The target is the Tll0287-like domain-containing protein from a Flavobacteriales bacterium.

Target sequence: MRHLFATAALTALLASCTAPEAPFDEAAAIQRGQGIAKATFQQLSTRLQGAMAEGGPPGALGYCSVAALPLVDSLSAVQGVRIKRTSDRLRAPHDAPDADERRRLDQVLAMLAEGAKPIDIPPQALVLGDSIAFYQPILINMPNCLKCHGTPGLEVDSATSAMLARKYPGDKATGYAVGDFRGLWSIRWKR

Starting minibinder sequence: NDFNEFFSDDMQNMMNELWKYFLEQVAKDADDDGDSDFDVEDMFEFMDEFFSDFFSLFQQMAKQ

Co-folded model of the target and the binder:
Amino acid sequence: MRHLFATAALTALLASCTAPEAPFDEAAAIQRGQGIAKATFQQLSTRLQGAMAEGGPPGALGYCSVAALPLVDSLSAVQGVRIKRTSDRLRAPHDAPDADERRRLDQVLAMLAEGAKPIDIPPQALVLGDSIAFYQPILINMPNCLKCHGTPGLEVDSATSAMLARKYPGDKATGYAVGDFRGLWSIRWKR
Amino acid sequence: NDFNEFFSDDMQNMMNELWKYFLEQVAKDADDDGDSDFDVEDMFEFMDEFFSDFFSLFQQMAKQ
């Protein structure tokens, strides 16, 4: 009896220390993904605040369109990661989910159909091939988001509806309310 | 925490001013004469997709 416990403990320790790879730690991966998102937002916020101080709203908008764009691609290159948004209700076609993003979106939709509140949907991280995939839920959190995501003819005015129809003829991303599930940040890095 | 700093009243006021100005440009572009200062269709993707959703992400994270 005592020898069997000692053997089992030693075997477990050896399995935990086996090279060439460490065991996957989902909590650590989530912390890293949220850290990447935080660092990205801090860079965006700093650049935007600087442009607002220099030229107000015209300066801020002009800076974002000319000097810092595409901002996602620039931040991805600096951090050595892929940063993407995706959704079950697309606006931009390039946000279309890949196979694993679709899998997570379907899990989220199933949770919502079972009565989960959008705010309670957890982030997820997993091993995906030679990479780590991190998914962070995005909600509609601000009333101003409804000016582009709300109900046409209510929160979305006619000028915005016309522009959406021109730029995104297949748009699915209206009819939201504050607190609704919007989509996922999808962040990936090599393992 | 760093998230509370970014969600201050001053930050929210700045965000509201920027969104208000952007939507005014959308309204100008909707006129047939196109007197907007910007190509609002190219800017909409940035304002809606990245900036709004990313800012909303941090509000969510600050609540957790």

All structures and outcomes described here were computed rather than measured, and real binding may differ.

## Step 1: Met14 and Phe55

Lysine in place of the binder's Met14 and isoleucine in place of Phe55 left predicted binding about the same, and the starting design was kept. Met14 had rested against the target's Leu48, Gln49 and Met52, whereas lysine reached only Met52. Isoleucine held on to the target's Phe41 but lost Met142. Some of this packing therefore seemed dispensable.

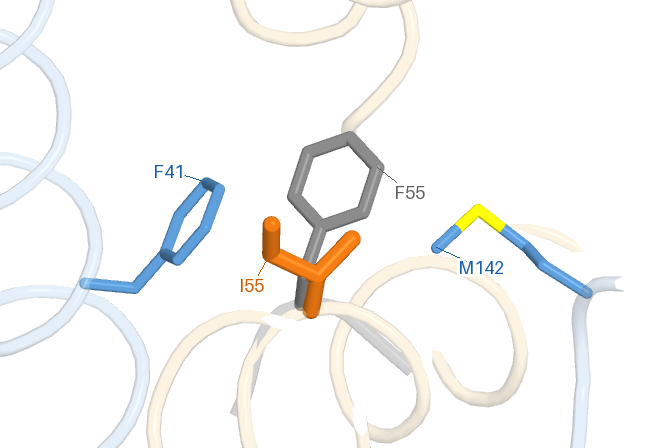
Isoleucine in place of Phe55 near Phe41 and Met142, with the old side chain gray, the new one orange and target residues blue. Each close-up shows one of several predicted models, with close polar atoms joined by dashes; the description keeps to bonds found in a majority of the models.

## Step 2: Met15 and Leu18

With valine in place of Met15 and serine in place of Leu18, predicted binding was weaker, and the model could not place the binder reliably. Both positions lay in the binder's second helix. Met15 had made no consistent contact, but Leu18 had covered the target's Leu48, Pro57 and Ala60. A small polar serine may have left that nonpolar patch poorly filled.

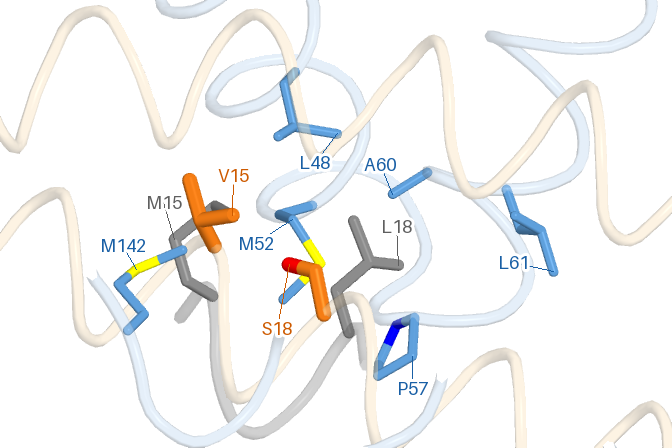
Serine in place of Leu18 and valine in place of Met15, overlaid on the earlier pose near the target's Leu48, Pro57, Ala60 and Met142.

## Step 3: Ala27 and Phe54

Proline in place of Ala27, together with tyrosine in place of Phe54, was disfavored by the calculation. No dependable pose emerged. Ala27 had only grazed the target's Ala159, but proline tends to disrupt a helix. Phe54, in the binder's third helix, had nestled among the target's Thr40, Phe41, Leu44 and Trp185, where an added hydroxyl might have lacked room or a partner. Either mutation could have been responsible.

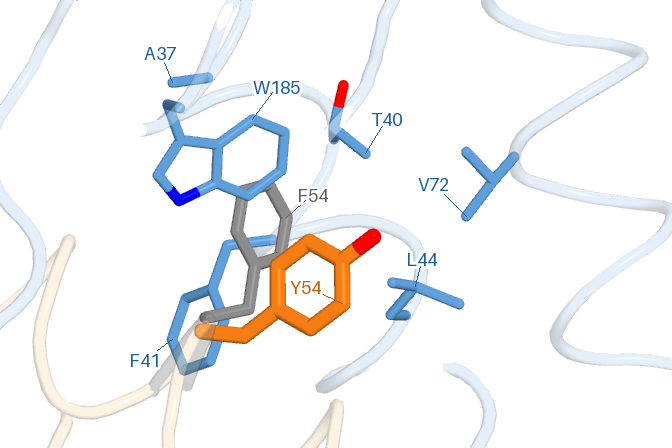
Tyrosine in place of Phe54 among the target's Thr40, Phe41, Leu44 and Trp185.

## Step 4: Phe50 and Phe58

Leucine in place of Phe50 and tyrosine in place of Phe58 made little difference to predicted binding and were not retained. Position 50 exchanged one nonpolar neighbor on the target, Leu44, for another, Leu69. Tyr58 still lay against the target's Lys38 and Phe41, though no longer Ala37. The largely preserved character of the packing may explain the even result.

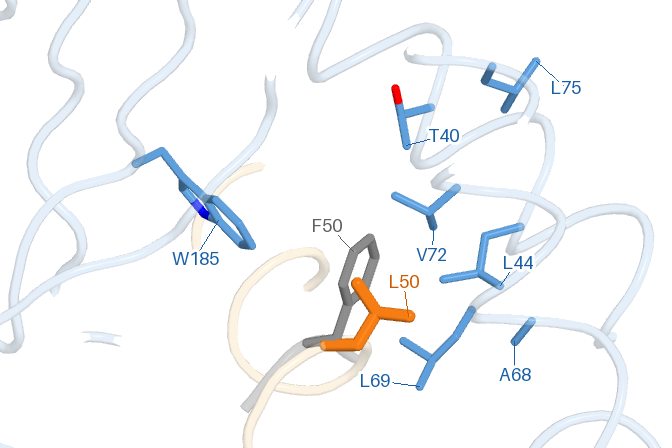
Leucine in place of Phe50 near the target's Leu44 and Leu69.

## Step 5: Leu18 and Tyr21

The calculation was essentially indifferent to threonine in place of Leu18 with phenylalanine in place of Tyr21, so the starting design remained the best design so far. Phe21 met the target's Pro57, Pro58 and Leu61 just as tyrosine had, suggesting that the ring mattered more than its hydroxyl. Thr18 touched only the target's Ala60. Leucine was evidently not essential in this combination, perhaps because threonine, unlike serine, still offered a methyl group.

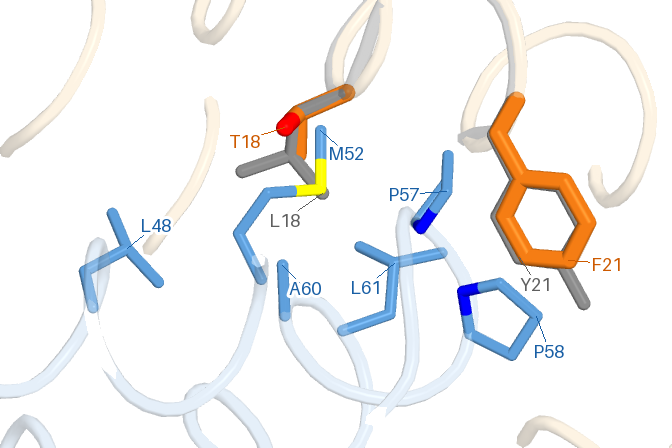
Threonine in place of Leu18 and phenylalanine in place of Tyr21 near the target's Leu48, Pro57, Pro58, Ala60 and Leu61.

## Step 6: Glu49 and Phe58

Methionine in place of both Glu49 and Phe58 made predicted binding much stronger, and this became the best design so far. Glu49 had formed a salt bridge with the target's Arg85 but also sat close to the negative charge of its Asp95. Methionine gave up the bridge, stayed against Arg85 and reached Trp185, plausibly replacing repulsion with nonpolar contact. Met58 kept the target's Lys38 and Phe41 as neighbors while losing Ala37. The share of each mutation could not be separated.

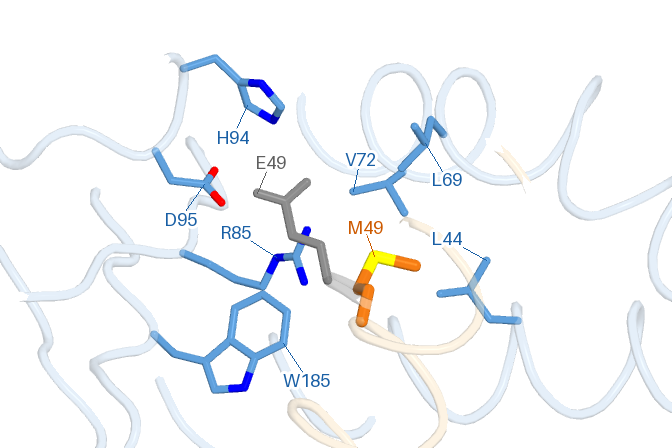
Methionine in place of Glu49 near the target's Arg85, Asp95 and Trp185.

## Step 7: Asp42 and Met61

Lysine in place of Asp42 and isoleucine in place of Met61 were expected to help, and both were carried forward. Lys42 leaned on the target's Ser65, as aspartate had. Ile61, near the end of the third helix, kept the target's Gln34 and lost Lys38. Elsewhere, the binder's Phe7 gained contact with the target's Met142, and its Phe46 with Leu61. The contacts at the mutated positions offered no clear reason for the gain.

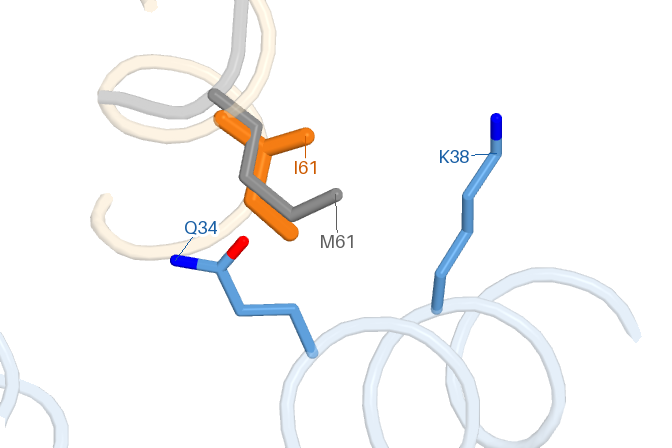
Isoleucine in place of Met61 beside the target's Gln34 and Lys38.

## Step 8: Leu18 and Phe46

Predicted binding was much weaker with methionine in place of Leu18 and histidine in place of Phe46. Phe46 had lain against the target's Leu48, Leu61, Cys64 and Ala68. Histidine hydrogen-bonded to the backbone of Cys64 and shifted toward Ser65 and Leu69, leaving Leu48 and Leu61. Met18 remained on the target's Leu48 and Leu61, trading Met52 and Pro57 for Ala60. The more polar ring in a nonpolar site seemed the likelier cause.

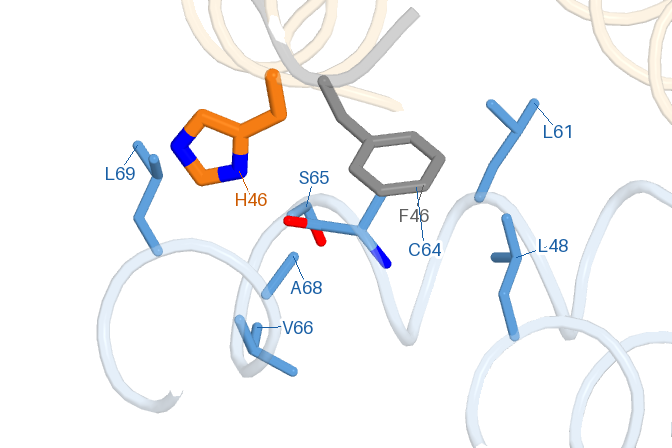
Histidine in place of Phe46 among the target's Leu48, Leu61, Cys64, Ser65, Ala68 and Leu69.

## Step 9: Phe6 and Met58

Glutamate in place of Phe6 and phenylalanine in place of Met58 were expected to hurt. Phe6, in the binder's first helix, had covered the target's Phe41 and Gln42, while glutamate found no lasting partner. The restored Phe58 touched the target's Lys38 and Phe41, as methionine had. Loss of the ring at position 6 was the more visible explanation, although a preference for Met58 could also have contributed.

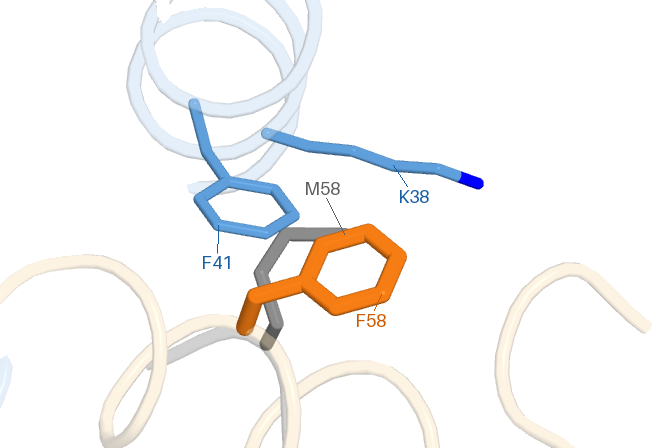
Phenylalanine in place of Met58 beside the target's Lys38 and Phe41.

## Step 10: Ala27 and Phe46

The calculation strongly disfavored isoleucine in place of Ala27 combined with alanine in place of Phe46. Ile27 merely brushed the target's Ala159, like the residue it replaced. Ala46 kept the target's Cys64 but no longer reached Leu48, Leu61 or Ala68. Taken with the histidine variant, this suggested that position 46 needed a side chain both large and nonpolar.

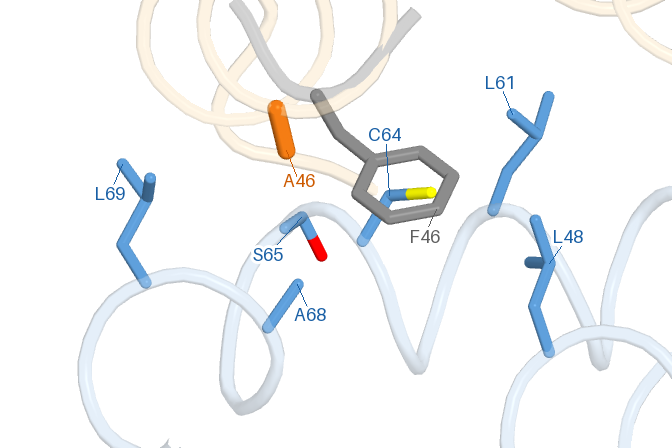
Alanine in place of Phe46 near the target's Leu48, Leu61, Cys64 and Ala68.

## Step 11: Trp19 and Asp53

Valine in place of Trp19 and alanine in place of Asp53 greatly weakened predicted binding. Tryptophan had spanned the target's Asn144, Lys147 and Cys148, whereas valine reached only Asn144. Ala53 preserved contact with the target's Ile138 and a backbone hydrogen bond to Trp185, but lost the salt bridge to Arg85. A broad surface and a charge pair disappeared together, and either loss might have dominated.

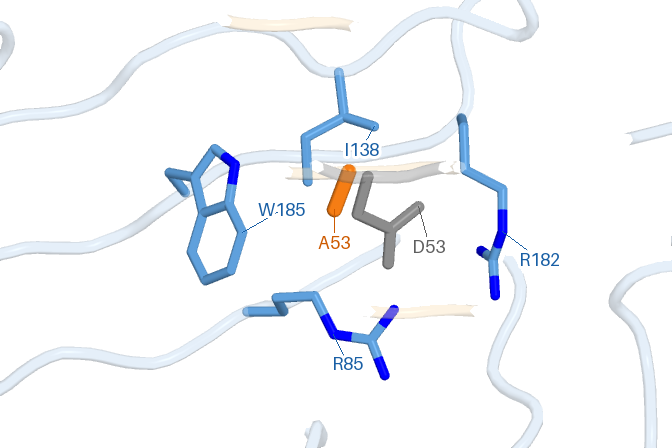
Alanine in place of Asp53 near the target's Arg85, Ile138 and Trp185.

## Step 12: Phe44 and Ser56

Tryptophan in place of Phe44, with threonine in place of Ser56, was expected to hurt considerably. Phe44 had fitted among the target's Arg91, Cys148, Met163, Leu164 and Tyr168. The larger ring picked up His149 but lost Met163, Leu164 and Tyr168, as though too bulky for the original seat. Thr56 kept serine's hydrogen bond to the backbone of the target's Leu139, making it the less likely cause.

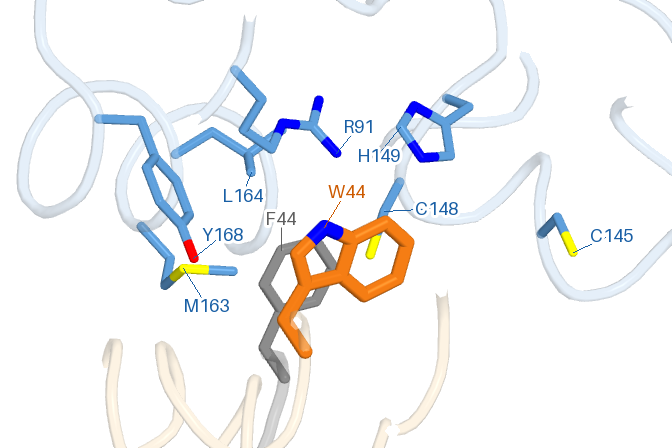
Tryptophan in place of Phe44 near the target's Arg91, Cys148, His149, Met163, Leu164 and Tyr168.

## Step 13: Ala27 and Asp29

With lysine in place of Ala27 and alanine in place of Asp29, predicted binding was stronger, and the variant took over as the best design so far. Lys27 made fuller contact with the target's Ala159. Ala29 surrendered a salt bridge to the target's Arg166 and settled against Met163, as did the binder's Ala30 and Val40. Closer nonpolar packing around Met163 may have outweighed the lost charge pair.

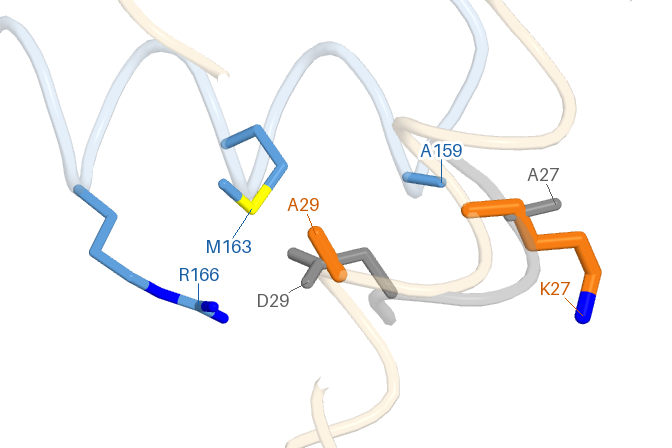
Lysine in place of Ala27 and alanine in place of Asp29 near the target's Ala159, Met163 and Arg166.

## Step 14: Leu18 and Trp19

Glutamate in place of Leu18 and methionine in place of Trp19 were heavily disfavored by the calculation, which left the binder's position uncertain. The mutations put a charge where leucine had met the target's Leu48, Pro57 and Ala60, and removed the ring that had covered its Asn144, Lys147 and Cys148. Both could have loosened the second helix's hold.

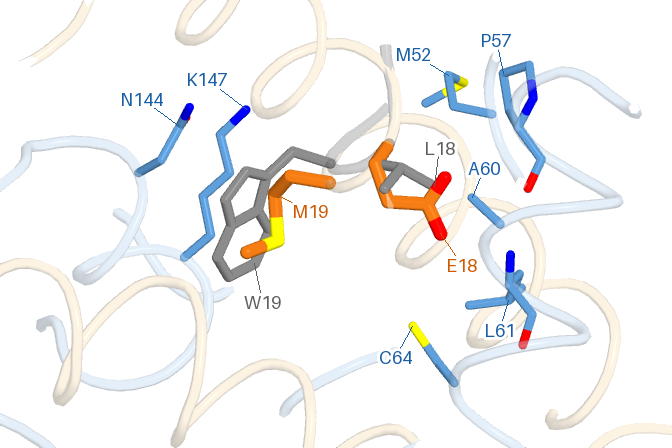
Glutamate in place of Leu18 and methionine in place of Trp19 near the target's Pro57, Ala60, Asn144 and Lys147.

## Step 15: Leu18 and Ala30

Glutamate in place of both Leu18 and Ala30 gave far weaker predicted binding. Glu18 lay against the target's Ala60 and Leu61, away from Leu48 and Pro57, with no salt bridge to offset the probable cost of shedding water. Ala30 had rested on the target's Ala159 and Met163, but glutamate only skimmed Ala159 and Ala162. The binder's Val26 and Ala29 also lost Met163.

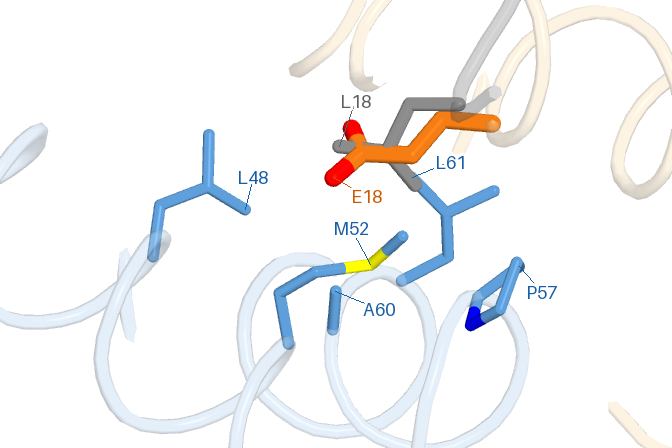
Glutamate in place of Leu18 near the target's Leu48, Pro57, Ala60 and Leu61.

## Step 16: Leu18 and Asp48

Glutamate in place of Leu18, paired with glutamate in place of Asp48, was also expected to hurt greatly. No trustworthy pose was found. Asp48 had hydrogen-bonded to the target's His149, and a longer side chain might have disturbed that fit. Still, Glu18 had now accompanied a large loss with each of its partners, which pointed to a poor match between its charge and the nonpolar patch.

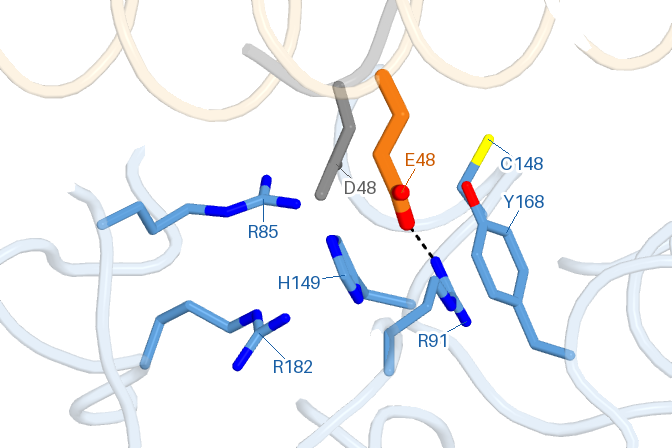
Glutamate in place of Asp48 near the target's Arg91, His149 and Arg182.

## Step 17: Asn1 and Asp48

Glutamine in place of Asn1 and glutamate in place of Asp48 weakened predicted binding. Neither residue at position 1 engaged the target steadily, so Glu48 was the probable cause. Yet it kept the hydrogen bond to the target's His149 and added salt bridges to Arg91 and Arg182. Its own contacts did not explain the loss, and showed that added charge pairs need not improve a prediction.

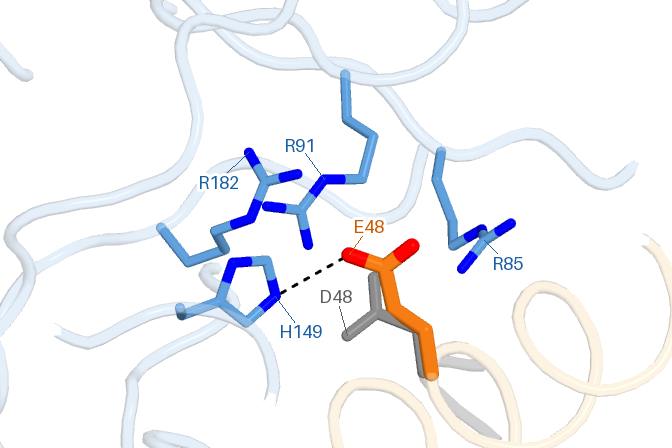
Glutamate in place of Asp48 among the target's Arg85, Arg91, His149 and Arg182.

## Step 18: Leu23 and Glu45

Methionine in place of Leu23 and aspartate in place of Glu45 were strongly disfavored by the calculation. Met23 kept the target's Lys147 and added Thr160. Glu45 had touched the target's Leu69, formed a salt bridge with Arg85 and hydrogen-bonded to His94. Aspartate lost all of these and bonded to Tyr168 instead, suggesting that the right charge was insufficient without the reach.

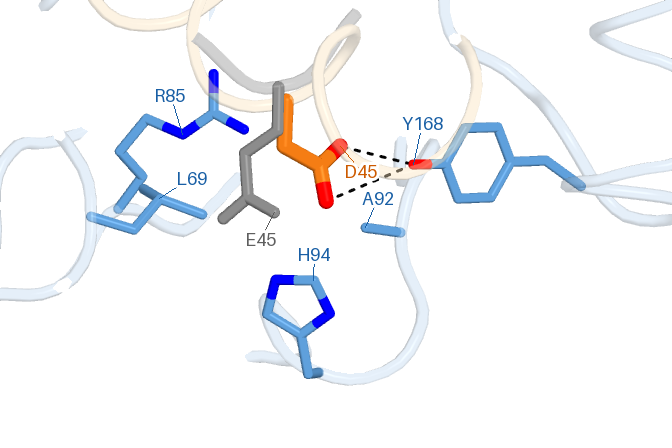
Aspartate in place of Glu45 near the target's Leu69, Arg85, His94 and Tyr168.

## The resulting design

The best design overall came from step 13 and carried Lys27, Ala29, Lys42, Met49, Met58 and Ile61. Its predicted binding was much stronger than that of the start, and its interface was modelled with confidence.

Final sequence: NDFNEFFSDDMQNMMNELWKYFLEQVKKAADDDGDSDFDVEKMFEFMDMFFSDFFSLMQQIAKQ

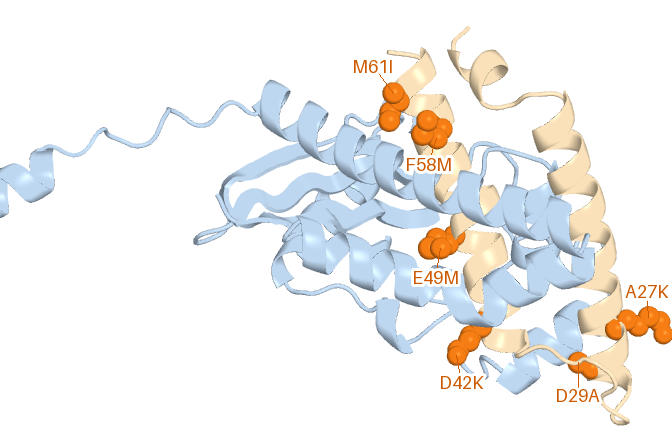
The final complex, with the target pale blue, the binder pale orange and side chains that differ from the start as orange spheres.

## What the target wants

Because mutations came in pairs, preferences at single positions remained inferences. The predictions favored a largely nonpolar interface carried by the binder's second and third helices. Phenylalanine suited position 44 near the target's Met163 and Tyr168, position 46 near Leu48 and Cys64, and position 54 near Phe41 and Trp185. Leu18, Trp19 and an aromatic ring at 21 anchored the second helix, with Phe6 adding cover from the first. The favored design also had methionine at 49 and 58, and alanine at 29 and 30 against the target's Met163.

Among polar contacts, the calculations favored keeping the binder's Glu45 and Asp53 paired with the target's Arg85, and its Asp48 with His149. They argued against glutamate at 6, 18 or 30, an acid at 49 beside the target's Asp95, a small or polar residue at 46, extra bulk at 44 or 54, proline in the second helix, and changing the length of the acids at 45 and 48.